Designing a nanobody against a DUF2384 domain

An aspartate on a short helix marks this binding site, its carboxylate offered to the binder amid small residues and glycine-rich loops. The target is a DUF2384 domain-containing protein from Pseudomonadota, possibly just one domain of it, and the binder is a 112-residue nanobody. Every structure and binding effect described here is predicted by computer, not measured at the bench.

Target sequence: MLLMMQFDELGYLRSRVEARCASLGIGEERTDAMLDAGFGTSAKATETRLRIVDEMLMLVTDVFGVGRGADWLRHHGETFGGATPLDLATGGLSGVRRVRDHLRILHDVLAD

Starting nanobody: EVQLVESGGGLVQAGGSLRLSCVASGITISNQYMAWYRQPPGNERDWVATIDSEGTYYADSVKGRFTVSRDNAKNTLYLQMNSLEPEDTATYYCWDDYSKIWGQGTLVTVSS

Modelled complex:
């Protein structure tokens, strides 16, 4: 019972990622692929991926809002060499980082 | 009931070619957003190529060497892989965005 009262940060983070994905129309299978994108992933790598995916999804909403964010995630543009942001995010951690880093730049521009 | 089954993988020497197939059953794939991903041994899954109603799109690492296509009569997605390099060694998966399913994968090994 005391263990159940401790904050499960990874579980909370996963639930938030799942909720953000659902709001953006991202289905369960692609959400699972984003969260579990590699064979041999360690517990530390899993936490890192959760945090980066969570940040990416938050930035999508902050920069574009939910509706336009959902559209942006699915468009083929020159920014990612023809890949959609979802194509890259679904593939692996480096793809997720590229999308998040681009969104950070957009967020900083819009915030100023 | 809905399945994607990849085949055509195998061992090939560098510089060689392979054609992968992804046969769909329980769905019709004629205009669907579909993609190829690959997972090198011990590494994360990487986006390879996408086909949709507007065109075909490729990761930089495979442009000019790989071609994605489909044959609606056979309900099959293809990946033609030419000029193979050892770095192309991976399990290749097909993804259908409409039905939100993955295939089980086919292993490609490129030896030097």
């Amino acid at each position: 019972m005391l263990l159940m009262m401790q904050f499960d940060e990874l579980g909370y983070l996963r639930s938030r990622v799942e909720a953000r994905c659902a709001s953006l129309g991202i289905g369960e299978e692609r959400t699972d692929a984003m969260l579990d994108a590699g064979f041999g992933t360690s517990a530390k790598a899993t936490e890192t991926r959760l945090r980066i995916v969570d940040e990416m999804l938050m930035l999508v909403t902050d920069v574009f809002g939910v509706g336009r964010g959902a559209d942006w995630l699915r468009h083929h543009g020159e920014t990612f060499g023809g890949a959609t942001p979802l194509d890259l995010a679904t593939g692996g951690l480096s793809g997720v980082r590229r999308v998040r880093d681009h969104l950070r730049i957009l967020h900083d521009v819009l915030a100023d | 009931e809905v399945q994607l089954v990849e085949s055509g993988g195998g061992l090939v020497q560098a510089g060689g070619s392979l054609r992968l197939s992804c046969v769909a059953s329980g769905i019709t794939i004629s205009n669907q957003y579909m993609a190829w991903y690959r997972q090198p041994p011990g590494n994360e899954r990487d986006w390879v190529a996408t086909i949709d109603s507007e065109g075909t799109y490729y990761a930089d690492s495979v442009k000019g060497r790989f071609t994605v296509s489909r044959d609606n009569a056979k309900n099959t997605l293809y990946l033609q892989m030419n000029s193979l390099e050892p770095e192309d060694t991976a399990t290749y998966y097909c993804w259908d965005d409409y039905s939100k399913i993955w295939g089980q994968g086919t292993l490609v090994t490129v030896s030097s």

Residues are numbered sequentially along each chain, without an antibody numbering scheme. The aspartate is the target's Asp87. The nanobody meets the site with its three variable loops, CDR1 to CDR3, and with a face of its framework. Each design makes swaps in the nanobody and is compared with the parent sequence, meaning the best so far.

Design 1. Phenylalanine goes in place of Tyr33 in CDR1, and valine in place of Thr50 in CDR2. Both old residues hydrogen-bond to the target's Asp87, and Thr50 also rests against target His76. It seems from the prediction that this variant binds less strongly than the parent sequence. No reliable bound arrangement emerges. Each swap removes a hydroxyl, probably depriving the carboxylate of donors, though their effects cannot be separated here.

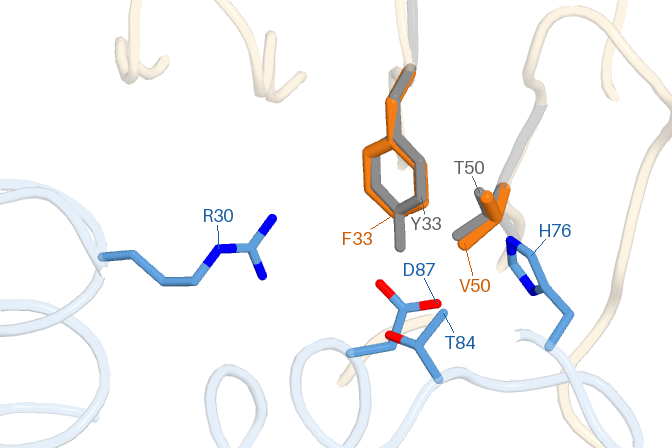
Phenylalanine at 33 and valine at 50, overlaid on the parent's pose near target His76 and Asp87, with old side chains gray, new ones orange and target residues blue. Dashes in these pictures mark polar contacts in a single prediction; the text follows the consensus of the predictions, so the two can differ.

Design 2. Lysine goes in place of Gln32 in CDR1, and aspartate in place of Tyr98 in CDR3. Neither old residue keeps in contact with the target. With these swaps, predicted affinity falls. The model cannot place the nanobody with any assurance, and the contacts do not explain why.

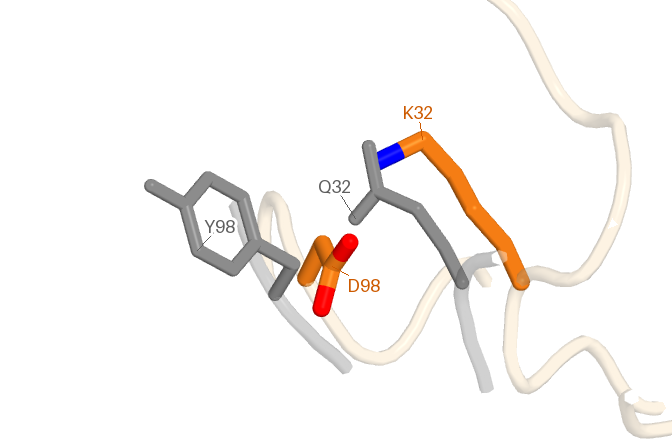
Lysine at 32 and aspartate at 98, with no target residue near enough to draw.

Design 3. Aspartate in place of Tyr98, which has no lasting target contact, is now tried alone. For predicted binding, the swap is harmful. The docking is again uncertain. Any effect is presumably indirect, perhaps through the shape of CDR3.

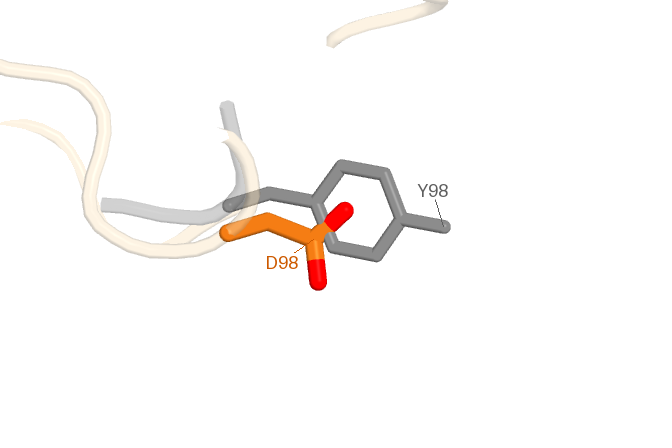
Aspartate at 98, with no target residue in range.

Design 4. Glutamine goes in place of Tyr33, a hydrogen-bond partner of target Asp87. Carrying this swap, the modelled complex appears less stable than the parent's. It has no well-defined geometry. Glutamine can donate hydrogen bonds, but it is shorter and more flexible than tyrosine and may fail to hold a donor in position.

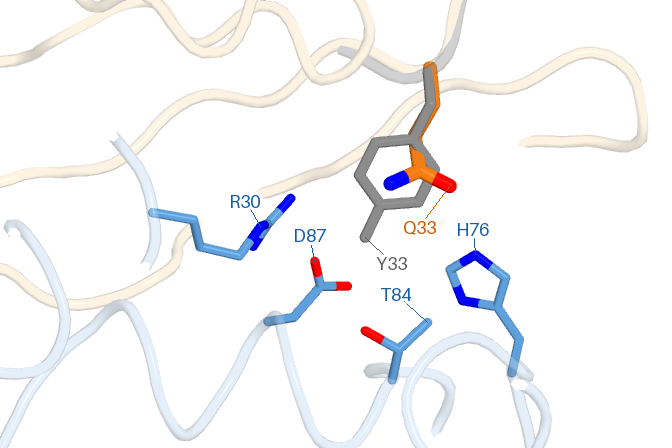
Glutamine at 33, overlaid on the parent's pose near target Thr84 and Asp87.

Design 5. Here we examine asparagine in place of Gln32, which makes no regular target contact, and phenylalanine in place of Tyr57, a CDR2 residue lying against target His76 and Gly82. Predicted binding is enhanced, and this becomes the parent sequence. Asn32 stays clear of the target, Phe57 keeps the same neighbours, and the binder's Glu44 gains contact with target Ala37. A ring without a hydroxyl seems sufficient at 57, but neither swap can be credited alone.

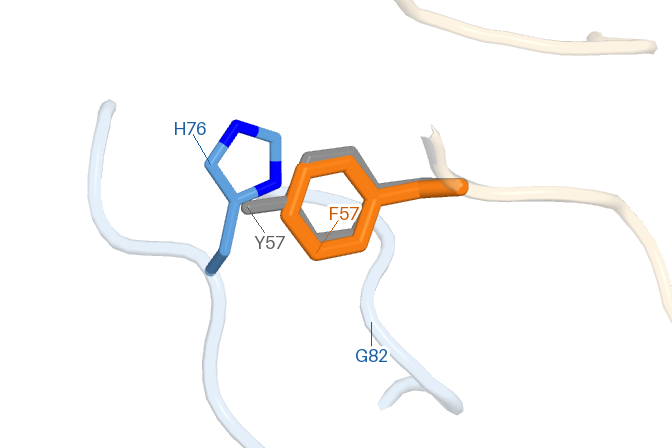
Phenylalanine at 57 beside target His76 and Gly82.

Design 6. Aspartate goes in place of Tyr98, still without steady target contact, and histidine in place of Lys100, a CDR3 residue that in this parent just grazes target Glu29. The variant behaves as an improved binder in the prediction, and both swaps are carried forward. Asp98 stays off the target, His100 brushes target Gly27 and Glu29, and the binder's Glu54 now leans on target His76. These small changes do not clearly explain the gain. Since Asp98 alone hurt an earlier parent, its effect may depend on the surrounding sequence.

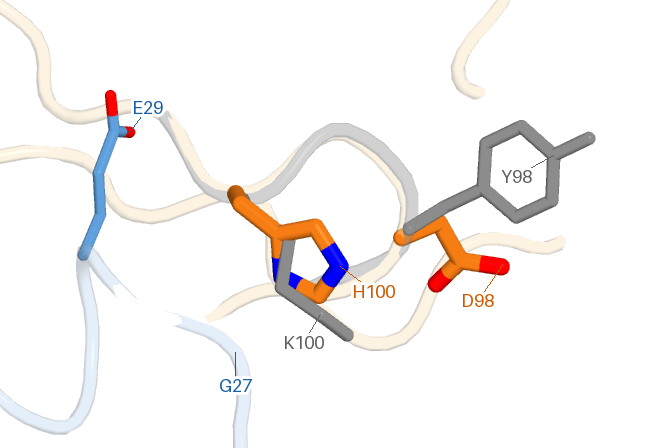
Histidine at 100 and aspartate at 98, with target Gly27 and Glu29.

Design 7. Alanine goes in place of Tyr33, which now hydrogen-bonds to target Thr84 and Asp87 and also presses against the latter. It seems that this variant binds far less strongly than the parent sequence, as modelled. No dependable complex is found. A methyl group supplies neither the ring nor the hydroxyl, a likely reason for the loss.

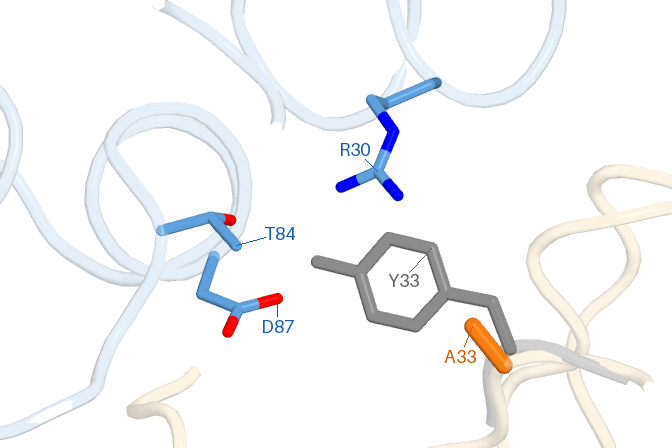
Alanine at 33, overlaid on the parent's pose near target Thr84 and Asp87.

Design 8. Tryptophan goes in place of Asp97, the CDR3 residue that forms a salt bridge with target Arg30. With this change, computed affinity falls sharply. The nanobody's position becomes uncertain. An indole cannot balance the arginine's charge, and its bulk may add to the trouble.

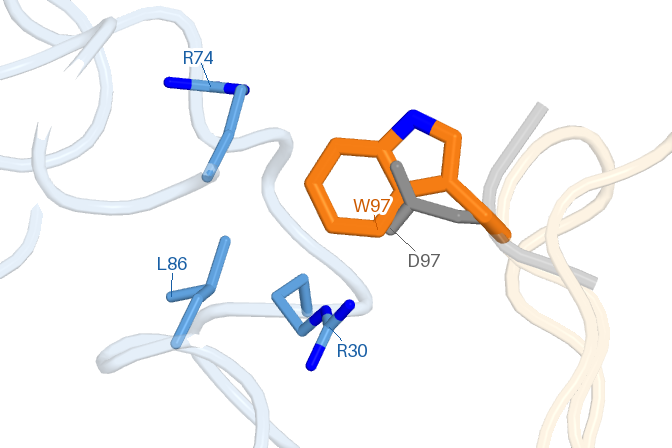
Tryptophan at 97 with target Arg30, Arg74 and Leu86.

Design 9. Tyrosine goes in place of Trp95, a CDR3 residue lying against target Glu29 and Arg30. For predicted binding, the swap is very harmful. Tyr95 makes only glancing contact with Arg30. Elsewhere, the binder's Glu44 loses its salt bridge to target Arg49, and its Glu54 leaves target His76. The smaller ring probably covers too little of the helix to seat the nanobody as before.

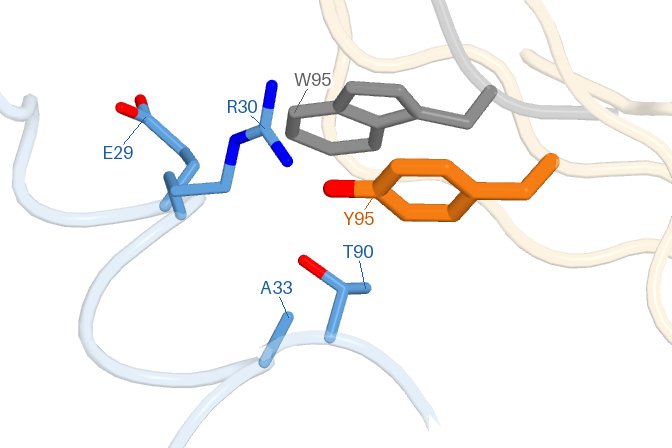
Tyrosine at 95 with target Glu29, Arg30, Ala33 and Thr90.

Design 10. Serine goes in place of Asp97, the charge partner of target Arg30. Carrying it, the predicted complex appears much less stable. Ser97 scarcely reaches the arginine. The binder's Trp95 picks up target Ala33, but its Tyr33 loses the bond to target Thr84 and its Glu54 parts from target His76. With both a small and a large neutral residue faring badly at 97, the missing negative charge is the likeliest cause.

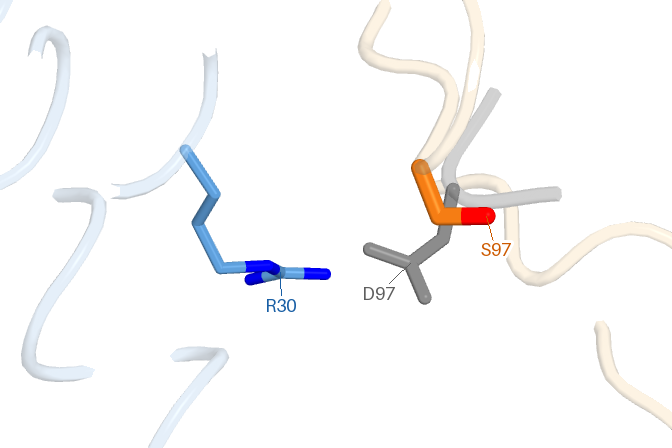
Serine at 97 near target Arg30.

Design 11. Here we examine asparagine in place of Tyr33, which bonds to target Thr84 and Asp87, and aspartate in place of Phe57, which covers target His76 and Gly82. Predicted binding is greatly diminished. The model settles on no clear pose. Short polar groups probably cannot stand in for these rings, though the blame cannot be divided between them.

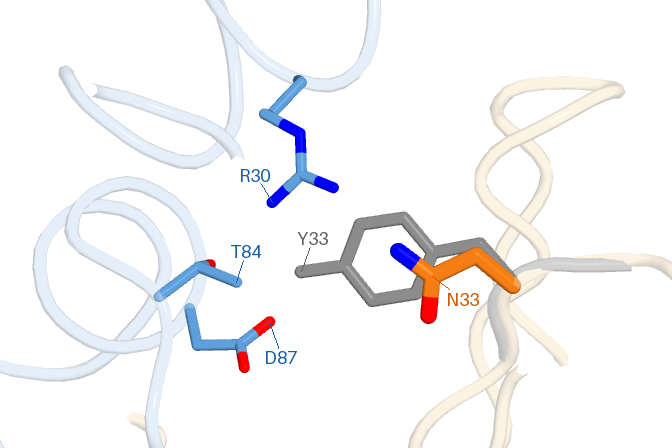
Asparagine at 33, overlaid on the parent's pose near target Thr84 and Asp87.

Design 12. Glutamate goes in place of Trp95, whose indole rests on target Glu29 and Arg30. The variant behaves as a severely compromised binder in the calculation. Its placement is unreliable. Glutamate might in principle pair with the arginine, but it also brings like charge near Glu29. As with tyrosine, the loss of the broad indole surface is the probable problem.

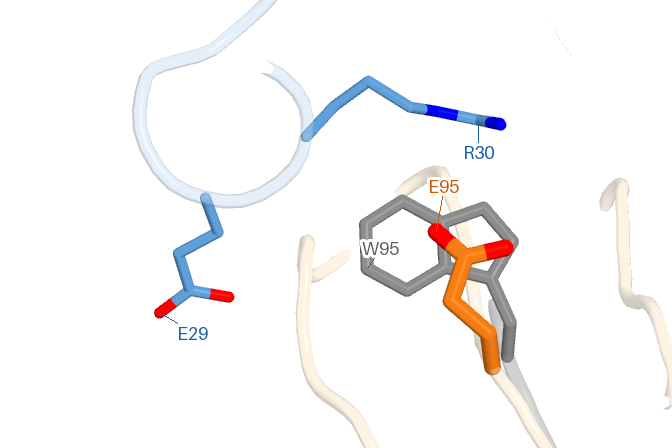
Glutamate at 95 with target Glu29 and Arg30.

Design 13. Phenylalanine goes in place of Tyr33, this time alone, at the contact with target Thr84 and Asp87. It seems from the model that the variant binds far more weakly than the parent sequence. No trustworthy arrangement remains. Only the hydroxyl has been removed, which strongly suggests that its hydrogen bonds are needed.

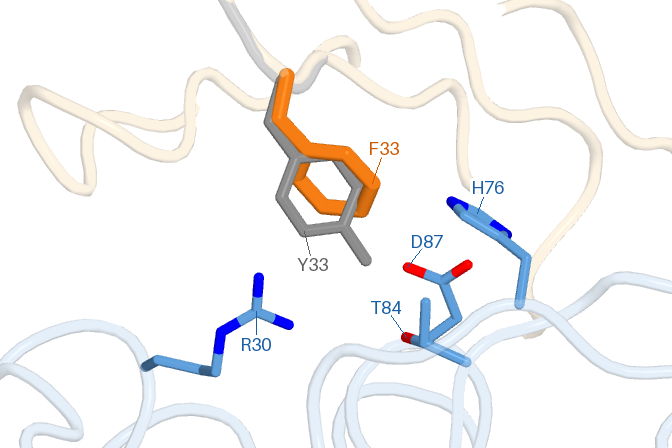
Phenylalanine at 33, overlaid on the parent's pose near target Thr84 and Asp87.

Design 14. Glutamine goes in place of His100, which lightly touches target Gly27 and Glu29. Through this swap, predicted affinity rises greatly, and the variant becomes the parent sequence. Gln100 nestles against both residues and hydrogen-bonds to the target backbone at Glu28, Glu29 and Arg30. These begin a helix, where backbone NH groups lack their usual partners. A slender amide can plausibly reach in and cap them with its oxygen, which lysine lacks and histidine's rigid ring would imitate poorly.

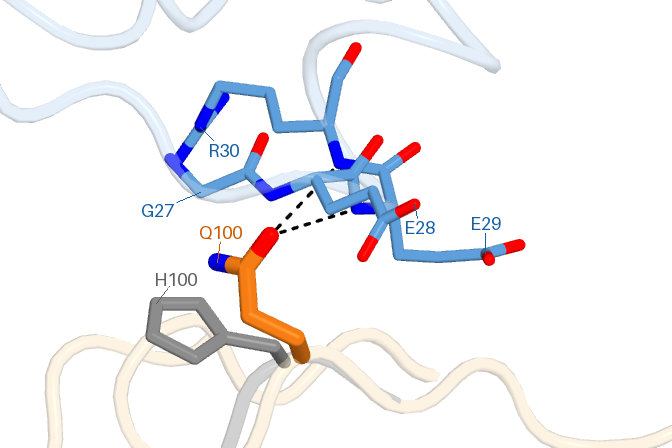
Glutamine at 100 with target Gly27, Glu28, Glu29 and Arg30.

Design 15. Leucine goes in place of Tyr33, still hydrogen-bonded to target Thr84 and Asp87. For computed binding, the swap is highly damaging. The complex is left unresolved. Leucine offers hydrophobic bulk but no donor, consistent with this position needing a hydroxyl held out on a ring.

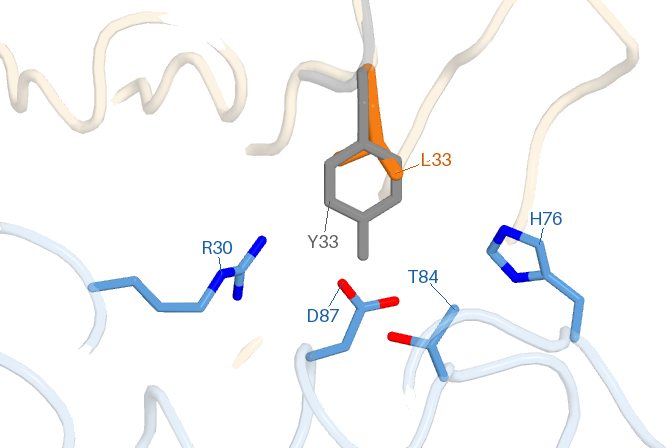
Leucine at 33, overlaid on the parent's pose near target Thr84 and Asp87.

Design 16. Phenylalanine goes in place of Glu54 in CDR2, and tyrosine in place of Phe57. Both old residues contact target His76, and Phe57 also meets target Gly82. Carrying the pair, the modelled complex appears far less stable. No convincing pose is obtained. Tyr57 was accommodated in the starting design, which casts some suspicion on Phe54, but neither swap is isolated.

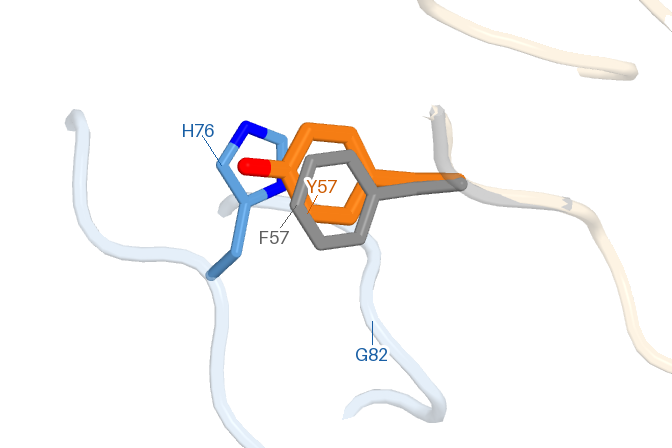
Tyrosine at 57, overlaid on the parent's pose near target His76 and Gly82.

Design 17. Here we examine tyrosine in place of Phe57, which lies on target His76 and Gly82, and lysine in place of Gln100, which bonds to the target backbone from Glu28 to Arg30. Predicted binding is strongly diminished. Tyr57 keeps the same contacts, whereas Lys100 only skims target Gly27 and Glu29, and the binder's Tyr33 loses its bond to target Thr84. Lysine's amine cannot accept backbone hydrogen bonds, so the lost cap is a plausible cause, although Tyr57 may contribute.

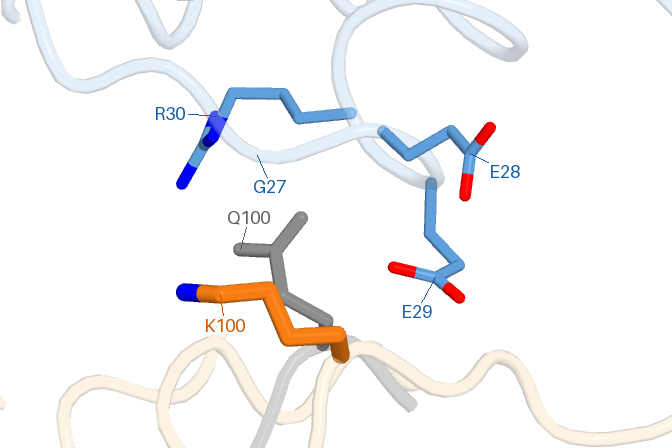
Lysine at 100 with target Gly27, Glu28, Glu29 and Arg30.

Design 18. Tryptophan goes in place of Gln100, the amide at the start of the target helix bearing Glu28 to Arg30. The variant is predicted to behave as a much poorer binder. Its location on the target is unclear. The indole has no comparable acceptor and is probably too large for this spot.

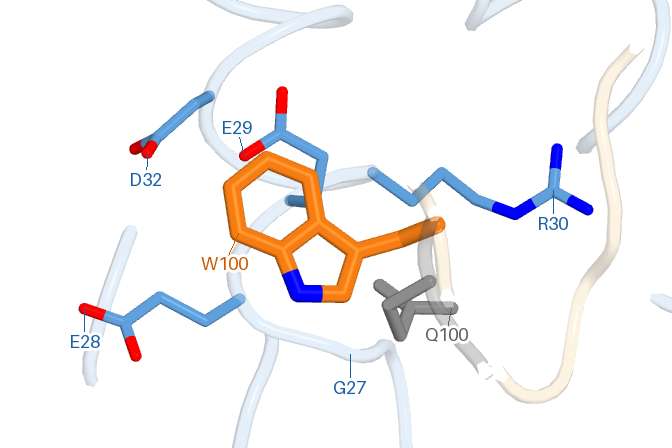
Tryptophan at 100, overlaid on the parent's pose near target Gly27 to Arg30 and Asp32.

Design 19. Tyrosine goes in place of Thr50, which touches target His76 and bonds to target Asp87, and aspartate in place of Phe57, which rests on target His76 and Gly82. It seems from the prediction that this variant binds far less strongly than the parent sequence. The model offers no firm arrangement. Tyrosine may crowd the space threonine fits, while aspartate gives up a flat packing surface. Either or both could be responsible.

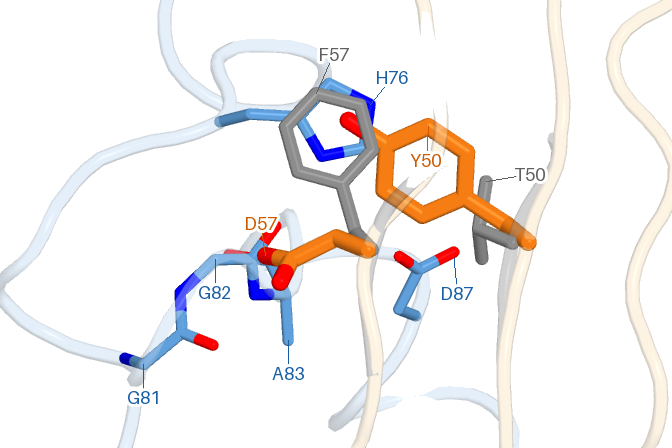
Tyrosine at 50 and aspartate at 57, overlaid on the parent's pose near target His76, Gly82 and Asp87.

The best overall is design 14, predicted to bind far better than the start, with a well-defined modelled interface. It differs from the starting nanobody by Asn32, Phe57, Asp98 and Gln100.

Final nanobody: EVQLVESGGGLVQAGGSLRLSCVASGITISNNYMAWYRQPPGNERDWVATIDSEGTFYADSVKGRFTVSRDNAKNTLYLQMNSLEPEDTATYYCWDDDSQIWGQGTLVTVSS

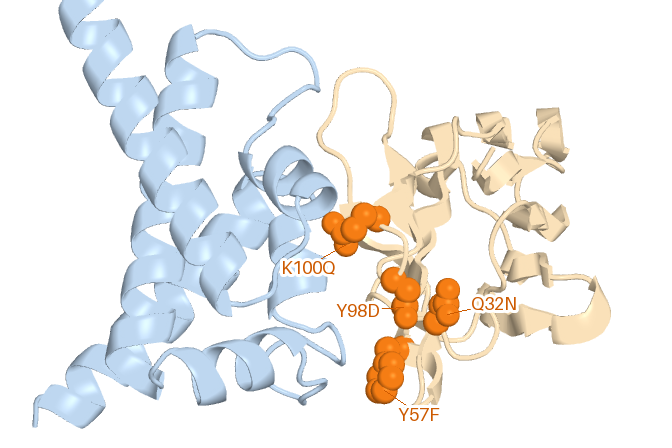
The final complex, with the target pale blue, the binder pale orange and the changed side chains as orange spheres.

What does this target want? At its Asp87, the predictions favor hydroxyl donors held at the right distance: tyrosine at binder position 33, which also reaches target Thr84, and probably threonine at 50, though that was never changed alone. At the target helix running from Glu28, they favor glutamine at binder position 100 to cap the backbone, aspartate at 97 to pair with Arg30, and tryptophan at 95 to cover Glu29 and Arg30. Over target His76 and Gly82, they lean toward an aromatic ring at binder position 57, with phenylalanine in the best design.

The binder's framework completes the modelled interface. Its Tyr37, Trp47 and Trp102 lie along the target stretch from Ala83 to Gly91, and its Glu44 and Arg45 bond to the backbone of target Leu93 and Gly92. These positions were not varied, so their preferences are unknown.

The predictions argue against removing the hydroxyl or shortening the side chain at binder position 33, neutralizing 97, shrinking 95, or putting a bulky ring or a positive charge at 100. Even at acidic target residues, they favor matching the exposed backbone over simply offering an opposite charge.